The target is a DUF961 domain-containing protein from Bacilli: MKYKLNLNNLLSTATEPTTKFIYENGEKTEKISGYAYRLLDLEFGEPVIVVLPKLKEIPVSTYVNVVNAIGTPYKNQNGAVLMSIKADDIRKAN

The starting design is a 64-residue minibinder: DSSAAAYRLMAQALVQEYSERTDDPEKQRRYREIADAYAEEAIRLIERNAEDFKRALREALERV

Predicted structure:
């Protein structure tokens, strides 16, 4: 199940984006699926991770809006529920 | 890392998309019950992680 998400006015951090790789037959390939950015939601007091298809330099300590965010919930191997959030872009909020 | 956000966003989506748009009262009640459980889990995780979040926030605001 996929959710269309409204993710606005998040705070960018200095954390380097994490490269995400495509897995085939349970094995990591050298193919890149996206770049994960760690953002902070000050309204709810929680981090939010958003994956872009292409690497983009985001100014640090800047409020941003996430463009066309789609969330897919999943469970990790420890049983914790997480959300895979993919988006088209992250833009400075004005 | 984003487990609190996952539960919060699912709770919001269930309230907004399913409980408000379906005509079936039993589905509406069920979706609200599930959304409430997700919201409780999100609150618990936010409280558990509060000190780490405050540290991350202070660091983000101190950088220029």
């Amino acid at each position: 199940m996929k959710y269309k998400l409204n993710l606005n006015n998040l705070l960018s951090t200095a954390t380097e984006p994490t490269t995400k790789f495509i897995y085939e037959n349970g094995e990591k390939t050298e193919k890149i699926s996206g770049y994960a950015y760690r953002l902070l939601d000050l309204e709810f007091g929680e981090p939010v991770i958003v994956v872009l298809p292409k690497l983009k330099e985001i100014p640090v300590s800047t409020y941003v809006n996430v463009v066309n965010a789609i969330g897919t919930p999943y469970k990790n191997q420890n049983g914790a529920v997480l959300m895979s959030i993919k988006a088209d872009d992250i833009r400075k909020a004005n | 890392d984003s487990s609190a956000a996952a539960y919060r966003l699912m709770a919001q989506a269930l309230v907004q998309e399913y409980s408000e748009r379906t005509d079936d009262p039993e589905k509406q009640r069920r979706y609200r019950e599930i959304a409430d459980a997700y919201a409780e889990e999100a609150i618990r995780l936010i409280e558990r992680n509060a000190e780490d979040f405050k540290r991350a926030l202070r660091e983000a605001l101190e950088r220029v």

The site lies mostly on the target's strands. The binder's first helix covers a largely nonpolar surface of target Tyr3, Leu5, Leu7, Pro73, Val81, Leu82 and Met83, and reaches an acidic edge where Asp41 and Glu46 sit near Phe44. In the starting model, the binder's third helix rests against target Leu40 and Leu42. All structures and outcomes here are computed, not measured.

The model suggests that S2P, the first candidate, lowers affinity for the target. Binder Ser2 sits in the loop before the first helix and only grazes target Pro47 and Leu82. With proline, the binder cannot be placed reliably, so there are no new contacts to read. Proline removes a hydroxyl and a backbone NH and stiffens the chain, any of which might matter here.

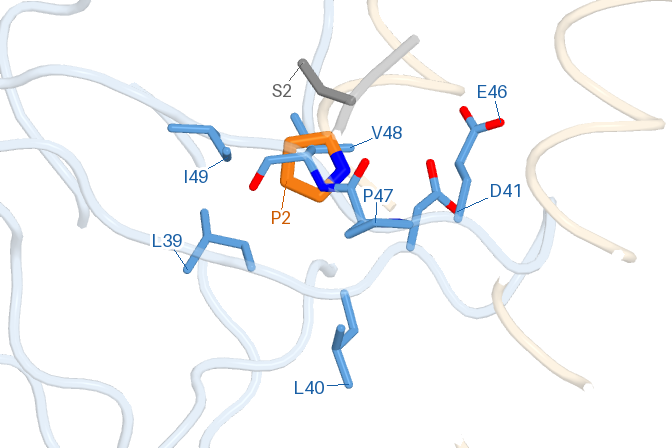
S2P laid onto the earlier pose, with the old side chain gray, the new one orange and target residues, including Glu46, Pro47 and Val48, blue. Dashes in these pictures mark polar contacts in a single prediction; a bond that most other predictions lack is treated as absent in the text.

Next is A5E. This binder is predicted to bind more weakly than the best design so far, which is still the starting one. Binder Ala5, in the first helix, rests against target Glu46, while the glutamate version has no dependable pose. An added negative charge beside Glu46 is plausibly repelled.

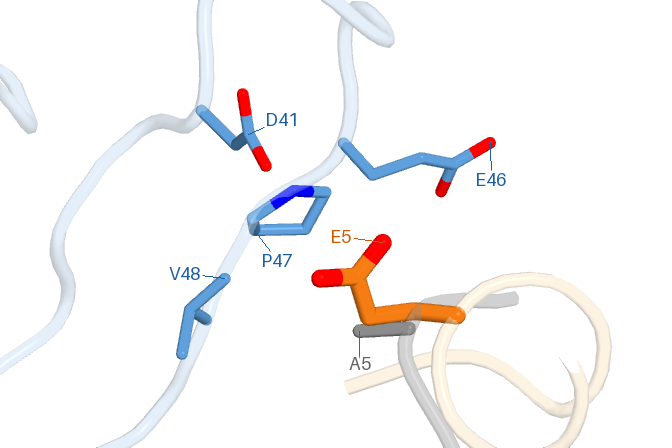
A5E with target Asp41, Glu46, Pro47 and Val48.

The computed binding verdict on A5R is that it worsens. Arginine could in principle pair with target Glu46, but the alanine's contact gives way to an uncertain placement. Since both charges lose here, repulsion alone cannot be the explanation; the position may be poorly suited to flexible, charged side chains.

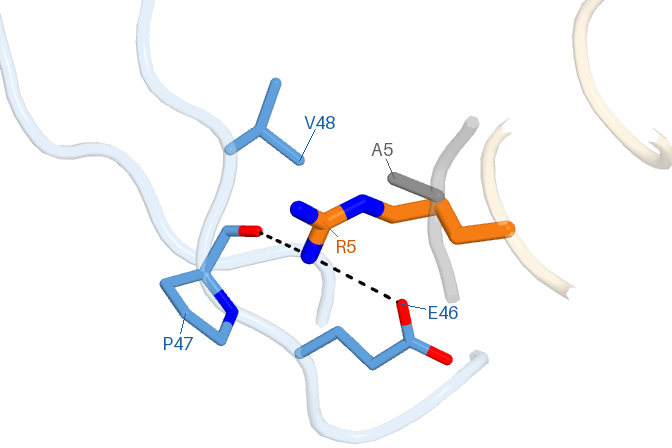
A5R with target Glu46, Pro47 and Val48.

For the binder carrying R8E, predicted association is disfavored relative to the best design so far. Arg8, on the binder's first helix, forms salt bridges with target Asp41 and Glu46 and lies against Phe44. Glutamate yields no trustworthy complex, probably because it turns attraction to those acids into repulsion.

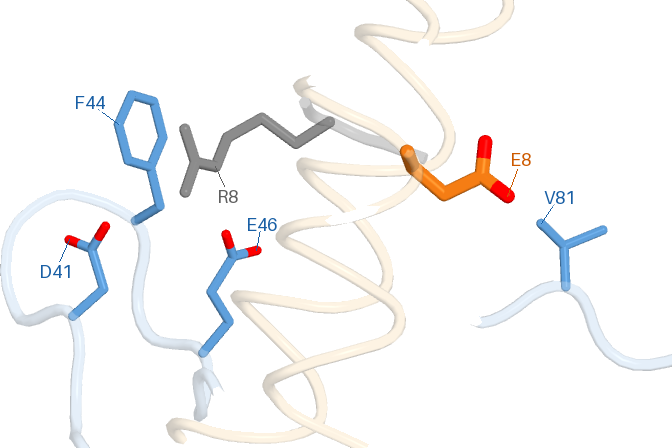
R8E laid onto the earlier pose, near target Asp41, Phe44 and Glu46.

What A4R produces in the model is weaker binding. Binder Ala4, in the first helix, only brushes target Glu46, and the arginine variant has no settled pose in which to look for a salt bridge. So faint a contact does not explain the loss.

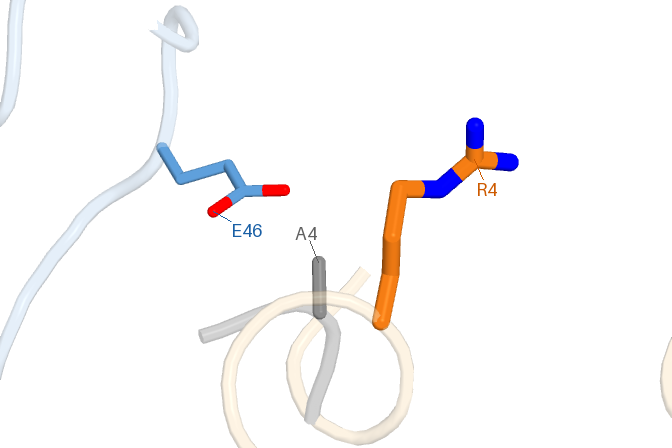
A4R with target Glu46.

The model suggests that A6E leaves affinity lower than before. Binder Ala6 tucks the first helix against target Val81, Leu82 and Met83. No reliable arrangement emerges with glutamate, whose extra bulk and charge are both likely to be awkward on this nonpolar stretch of strand.

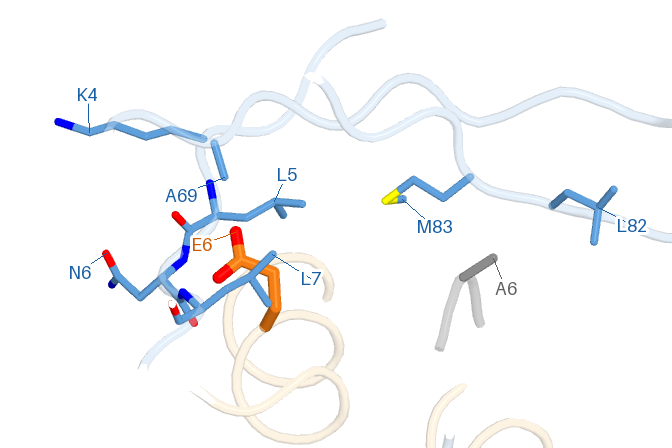
A6E laid onto the earlier pose, near target Leu5, Leu7, Leu82 and Met83.

The next candidate, I46A, is expected to bind more weakly than the best design so far. Binder Ile46 is a loop residue in marginal contact with target Phe44, Gly45 and Glu46, and trimming it leaves the docking uncertain. Those contacts say little about why; the isoleucine may help support the binder's own fold.

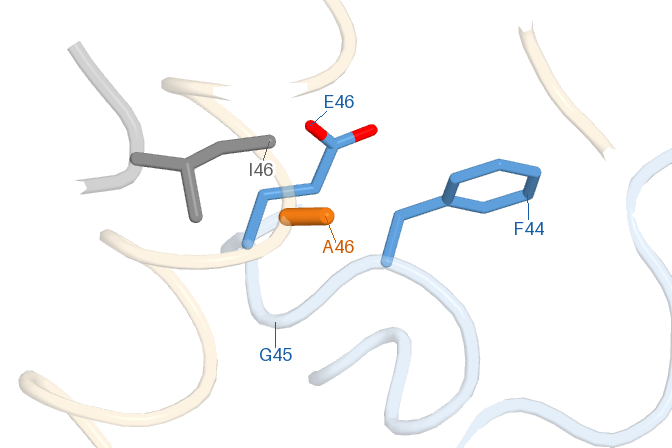
I46A laid onto the earlier pose, near target Phe44, Gly45 and Glu46.

With M10L in the binder, predicted binding worsens. Met10 extends from the binder's first helix to target Tyr3 and Pro73. Leucine is also hydrophobic, yet the model cannot place this variant with confidence. Its shorter, branched side chain may not reach between the rings as methionine does.

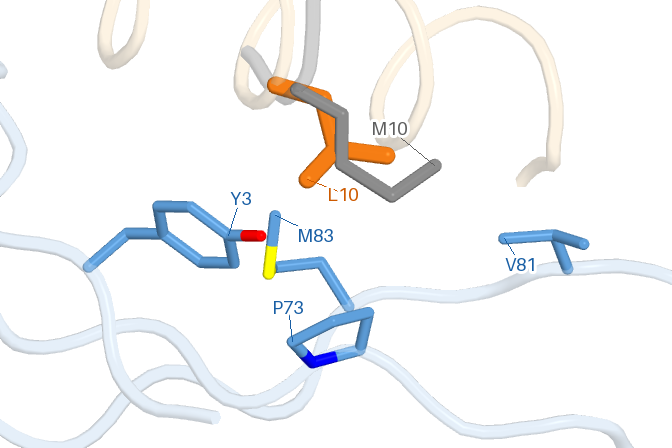
M10L with target Tyr3, Pro73, Val81 and Met83.

For the binder carrying L9E, modelled association is less favorable than for the best design so far. Leu9, in the binder's first helix, meets a hydrophobic cluster of target Leu5, Leu7 and Met83. The edit gives no credible pose, consistent with the cost of burying a carboxylate among side chains that cannot replace its water.

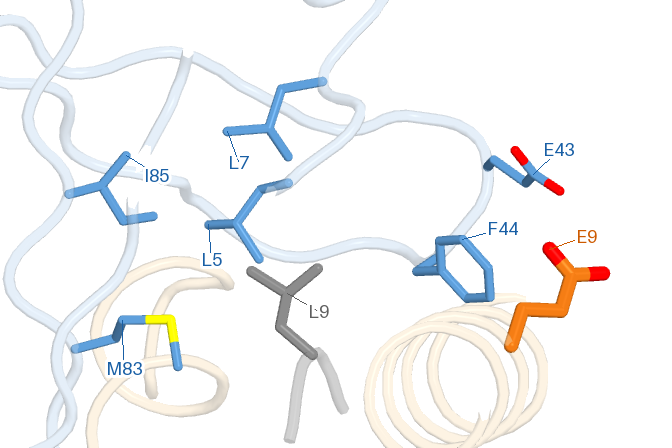
L9E laid onto the earlier pose, near target Leu5, Leu7, Met83 and Ile85.

R8W produces weaker predicted binding. Tryptophan could conceivably keep binder Arg8's contact with target Phe44, but it cannot make the salt bridges to Asp41 and Glu46, and no firm pose results. Taken with R8E, this suggests that the starting design benefits from a positive charge here.

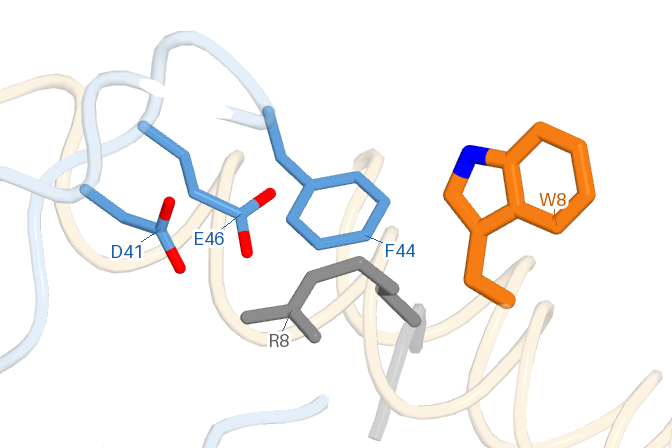
R8W laid onto the earlier pose, near target Asp41, Phe44 and Glu46.

According to the model, A13E leaves affinity lower. Binder Ala13, farther along the first helix, sits against target Tyr3. The glutamate variant's placement is unresolved; a longer, charged group may fit poorly where a methyl meets the aromatic ring.

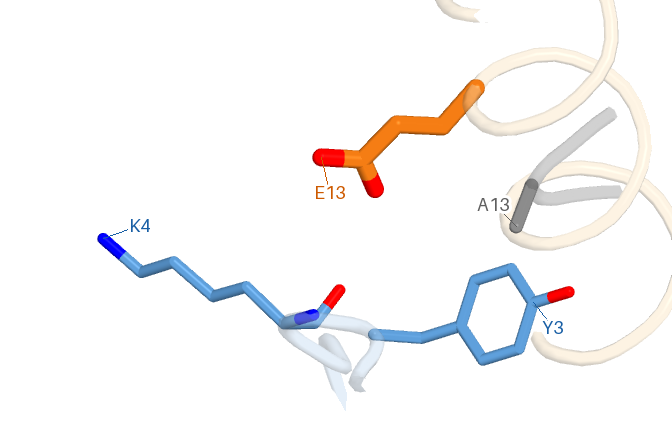
A13E laid onto the earlier pose, near target Tyr3 and Lys4.

A13F is evaluated at the same position. This binder is predicted to bind more weakly than the best design so far. Phenylalanine might have stacked with target Tyr3, but no dependable complex forms in the model. A charged and an aromatic replacement both lose to alanine, which points to limited room.

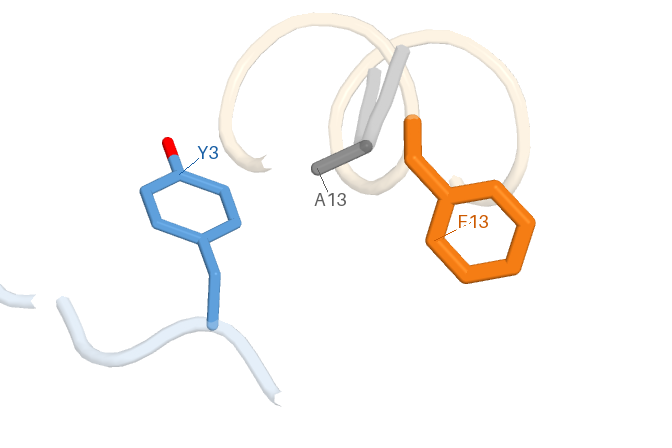
A13F laid onto the earlier pose, near target Tyr3.

The verdict on M10I is worse computed binding. Binder Met10's packing against target Tyr3 and Pro73 again gives way to an uncertain pose. Isoleucine, like leucine, is branched and has less reach, so shape seems to count here as well as hydrophobicity. The starting design remains the best so far.

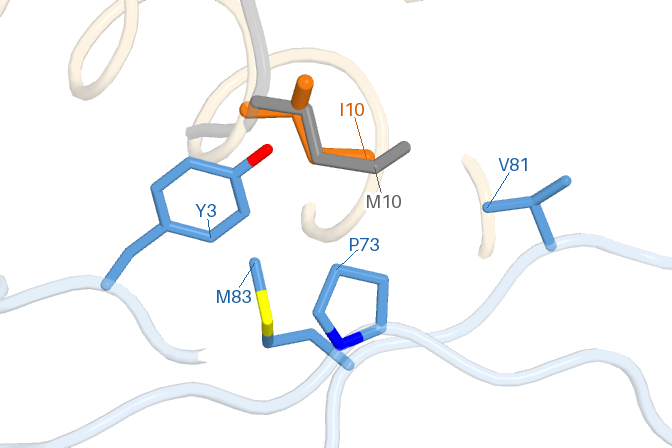
M10I with target Tyr3, Pro73, Val81 and Met83.

For the binder carrying K54H, predicted association is strongly favored over the best design so far. Lys54, in the binder's third helix, has no steady contact with the target. His54 lies against target Met1 and Tyr3 and hydrogen bonds to Tyr3. A compact ring that can both pack and hydrogen bond seems well matched to a tyrosine.

The pose also shifts. Binder Arg48 gains a backbone hydrogen bond to target Lys75 and a hydrogen bond to the backbone of target Asn78, while binder Ala50 meets target Pro73. The large gain may therefore reflect the new seating as well as the histidine's own contacts. K54H is carried forward.

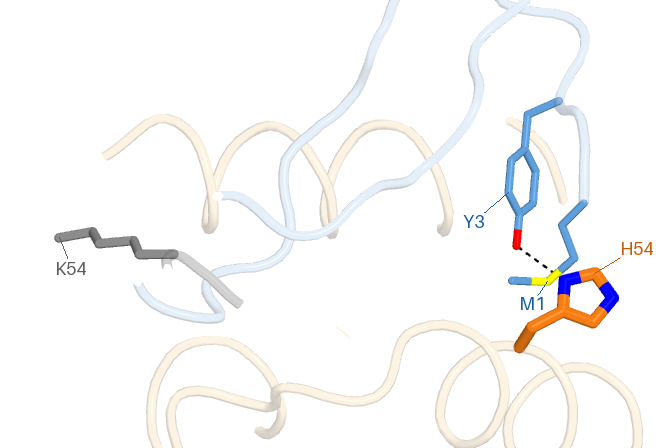
K54H with target Met1 and Tyr3, the old binder laid onto the new pose.

What L14F produces, on top of K54H, is much weaker predicted binding. Leu14, on the binder's first helix, touches target Tyr3, the same residue that binder His54 engages. With phenylalanine the model finds no reliable placement, perhaps because the larger, rigid ring crowds the packing around that tyrosine.

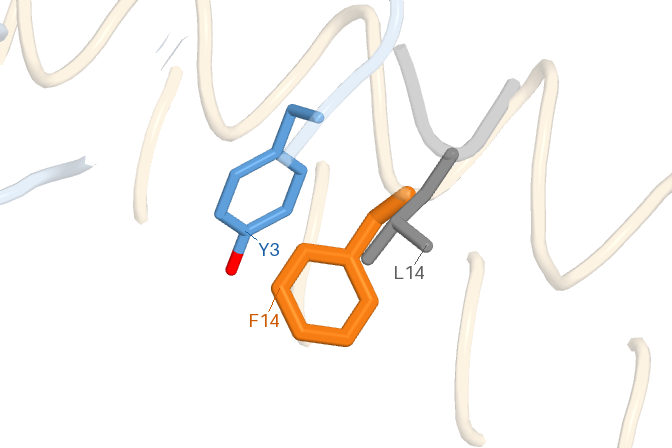
L14F with target Tyr3.

The model suggests that H54F leaves affinity far lower than before. Binder His54 packs with target Met1 and Tyr3 and hydrogen bonds to the latter, whereas the phenylalanine variant has no convincing pose. The new ring is larger and lacks histidine's nitrogens, so either size or the missing hydrogen bond could be responsible.

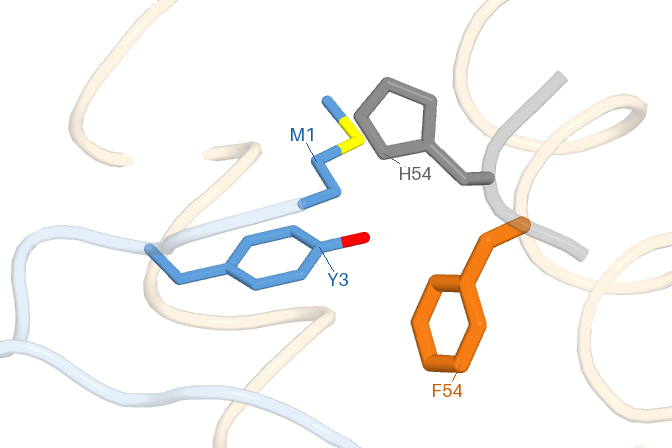
H54F with target Met1 and Tyr3.

Next is H54Y. This binder is expected to bind much more weakly than the best design so far. Tyrosine can hydrogen bond, but its hydroxyl lies well beyond the reach of histidine's nitrogens, and no stable arrangement against target Met1 and Tyr3 is predicted. With lysine, phenylalanine and tyrosine all far behind, binder position 54 appears to need a small ring with a polar atom at a particular distance. His54 stays.

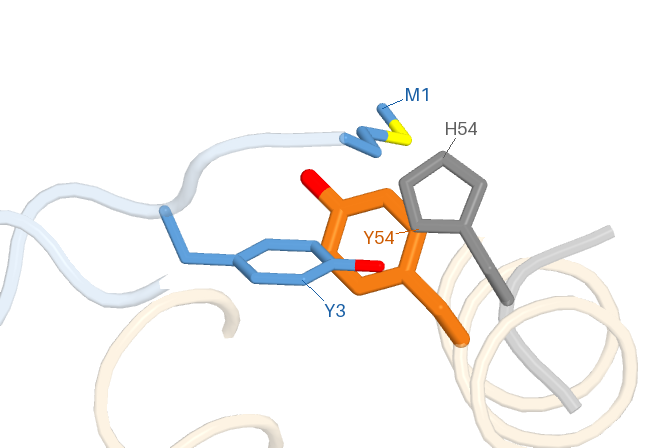
H54Y with target Met1 and Tyr3.

With A5Y in the binder, computed binding improves. In the shifted pose, binder Ala5 only skims target Glu46. Tyr5 packs against target Asp41, Phe44, Glu46 and Val48 and hydrogen bonds to Asp41. Elsewhere, binder Gln12 gains contact with target Phe44 and binder Arg48 with target Gly79, while binder Ala6 loses target Met83.

Tyrosine probably suits this mixed patch because its ring covers nonpolar surface while its neutral hydroxyl serves the acid. Glutamate and arginine offer no such ring, though they were tried before K54H, so the comparison is imperfect. A5Y is carried forward.

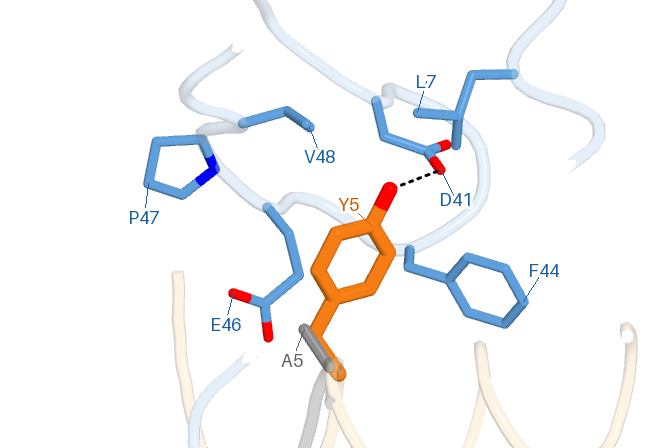
A5Y with target Asp41, Phe44, Glu46 and Val48.

For the binder carrying A6L, modelled association is strongly disfavored relative to the best design so far. Binder Ala6 now rests on target Val81 and Leu82, and the leucine variant cannot be docked with any certainty. Leucine matches the nonpolar character of the surface yet loses, as glutamate does, suggesting that the helix runs too close to the strand for a larger side chain.

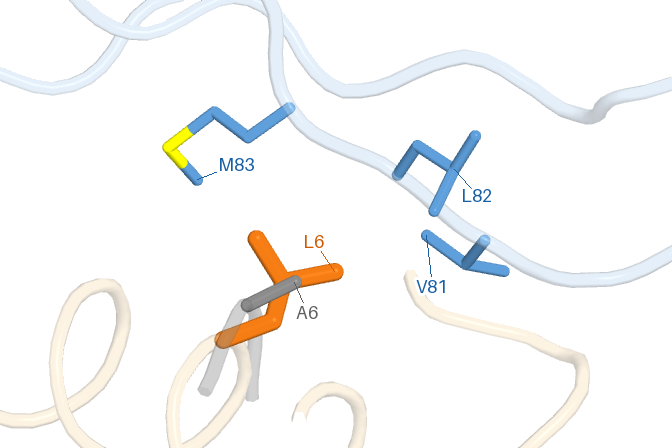
A6L with target Val81, Leu82 and Met83.

The best design overall is A5Y/K54H, predicted to bind far better than the start: DSSAYAYRLMAQALVQEYSERTDDPEKQRRYREIADAYAEEAIRLIERNAEDFHRALREALERV

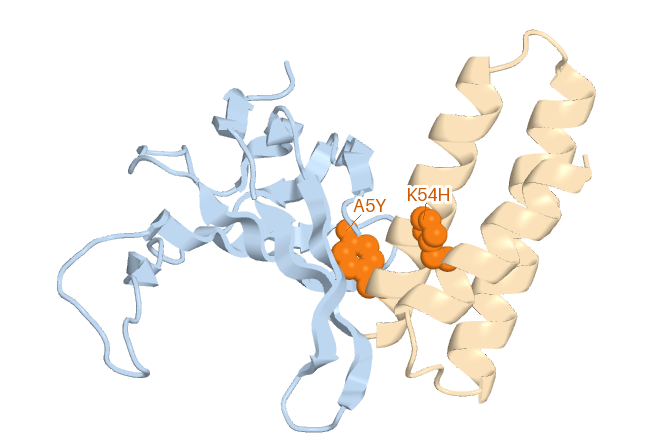
The final complex, with the target pale blue, the binder pale orange and the side chains changed by A5Y/K54H as orange spheres.

The predictions favor a binder that lays a helix along the target's nonpolar strands and places a hydrogen-bonding ring on each side of that patch. At binder position 5 this is tyrosine, which bonds to target Asp41 and covers Phe44, Glu46 and Val48. At binder position 54 it is histidine, which meets target Met1 and Tyr3 where larger aromatics fare much worse.

Between them, the favored helix keeps alanine at position 6, against target Val81 and Leu82, and at position 13, against target Tyr3. Binder Leu9 supplies a hydrophobic side chain for target Leu5 and Met83, unbranched binder Met10 reaches target Tyr3, Pro73 and Met83, and binder Leu14 adds to the packing on Tyr3. Arginine is preferred at binder position 8 in the starting design, although in the final model it lies against target Phe44 without its original salt bridges. Hydrogen bonds line the rim, from binder Asp1 and Ser2 to target Glu46, binder Ser3 to the backbone of target Val81, and binder Arg48 to target Lys75 and Asn78; of these binder residues, only Ser2 is tested by an edit.

On the binder, the predictions argue against extra bulk at positions 6, 13 and 14, branching at 10, and glutamate on the contact face of the first helix. They also disfavor proline at 2, trimming Ile46 to alanine, and arginine at 4 or 5, despite the target's nearby acids.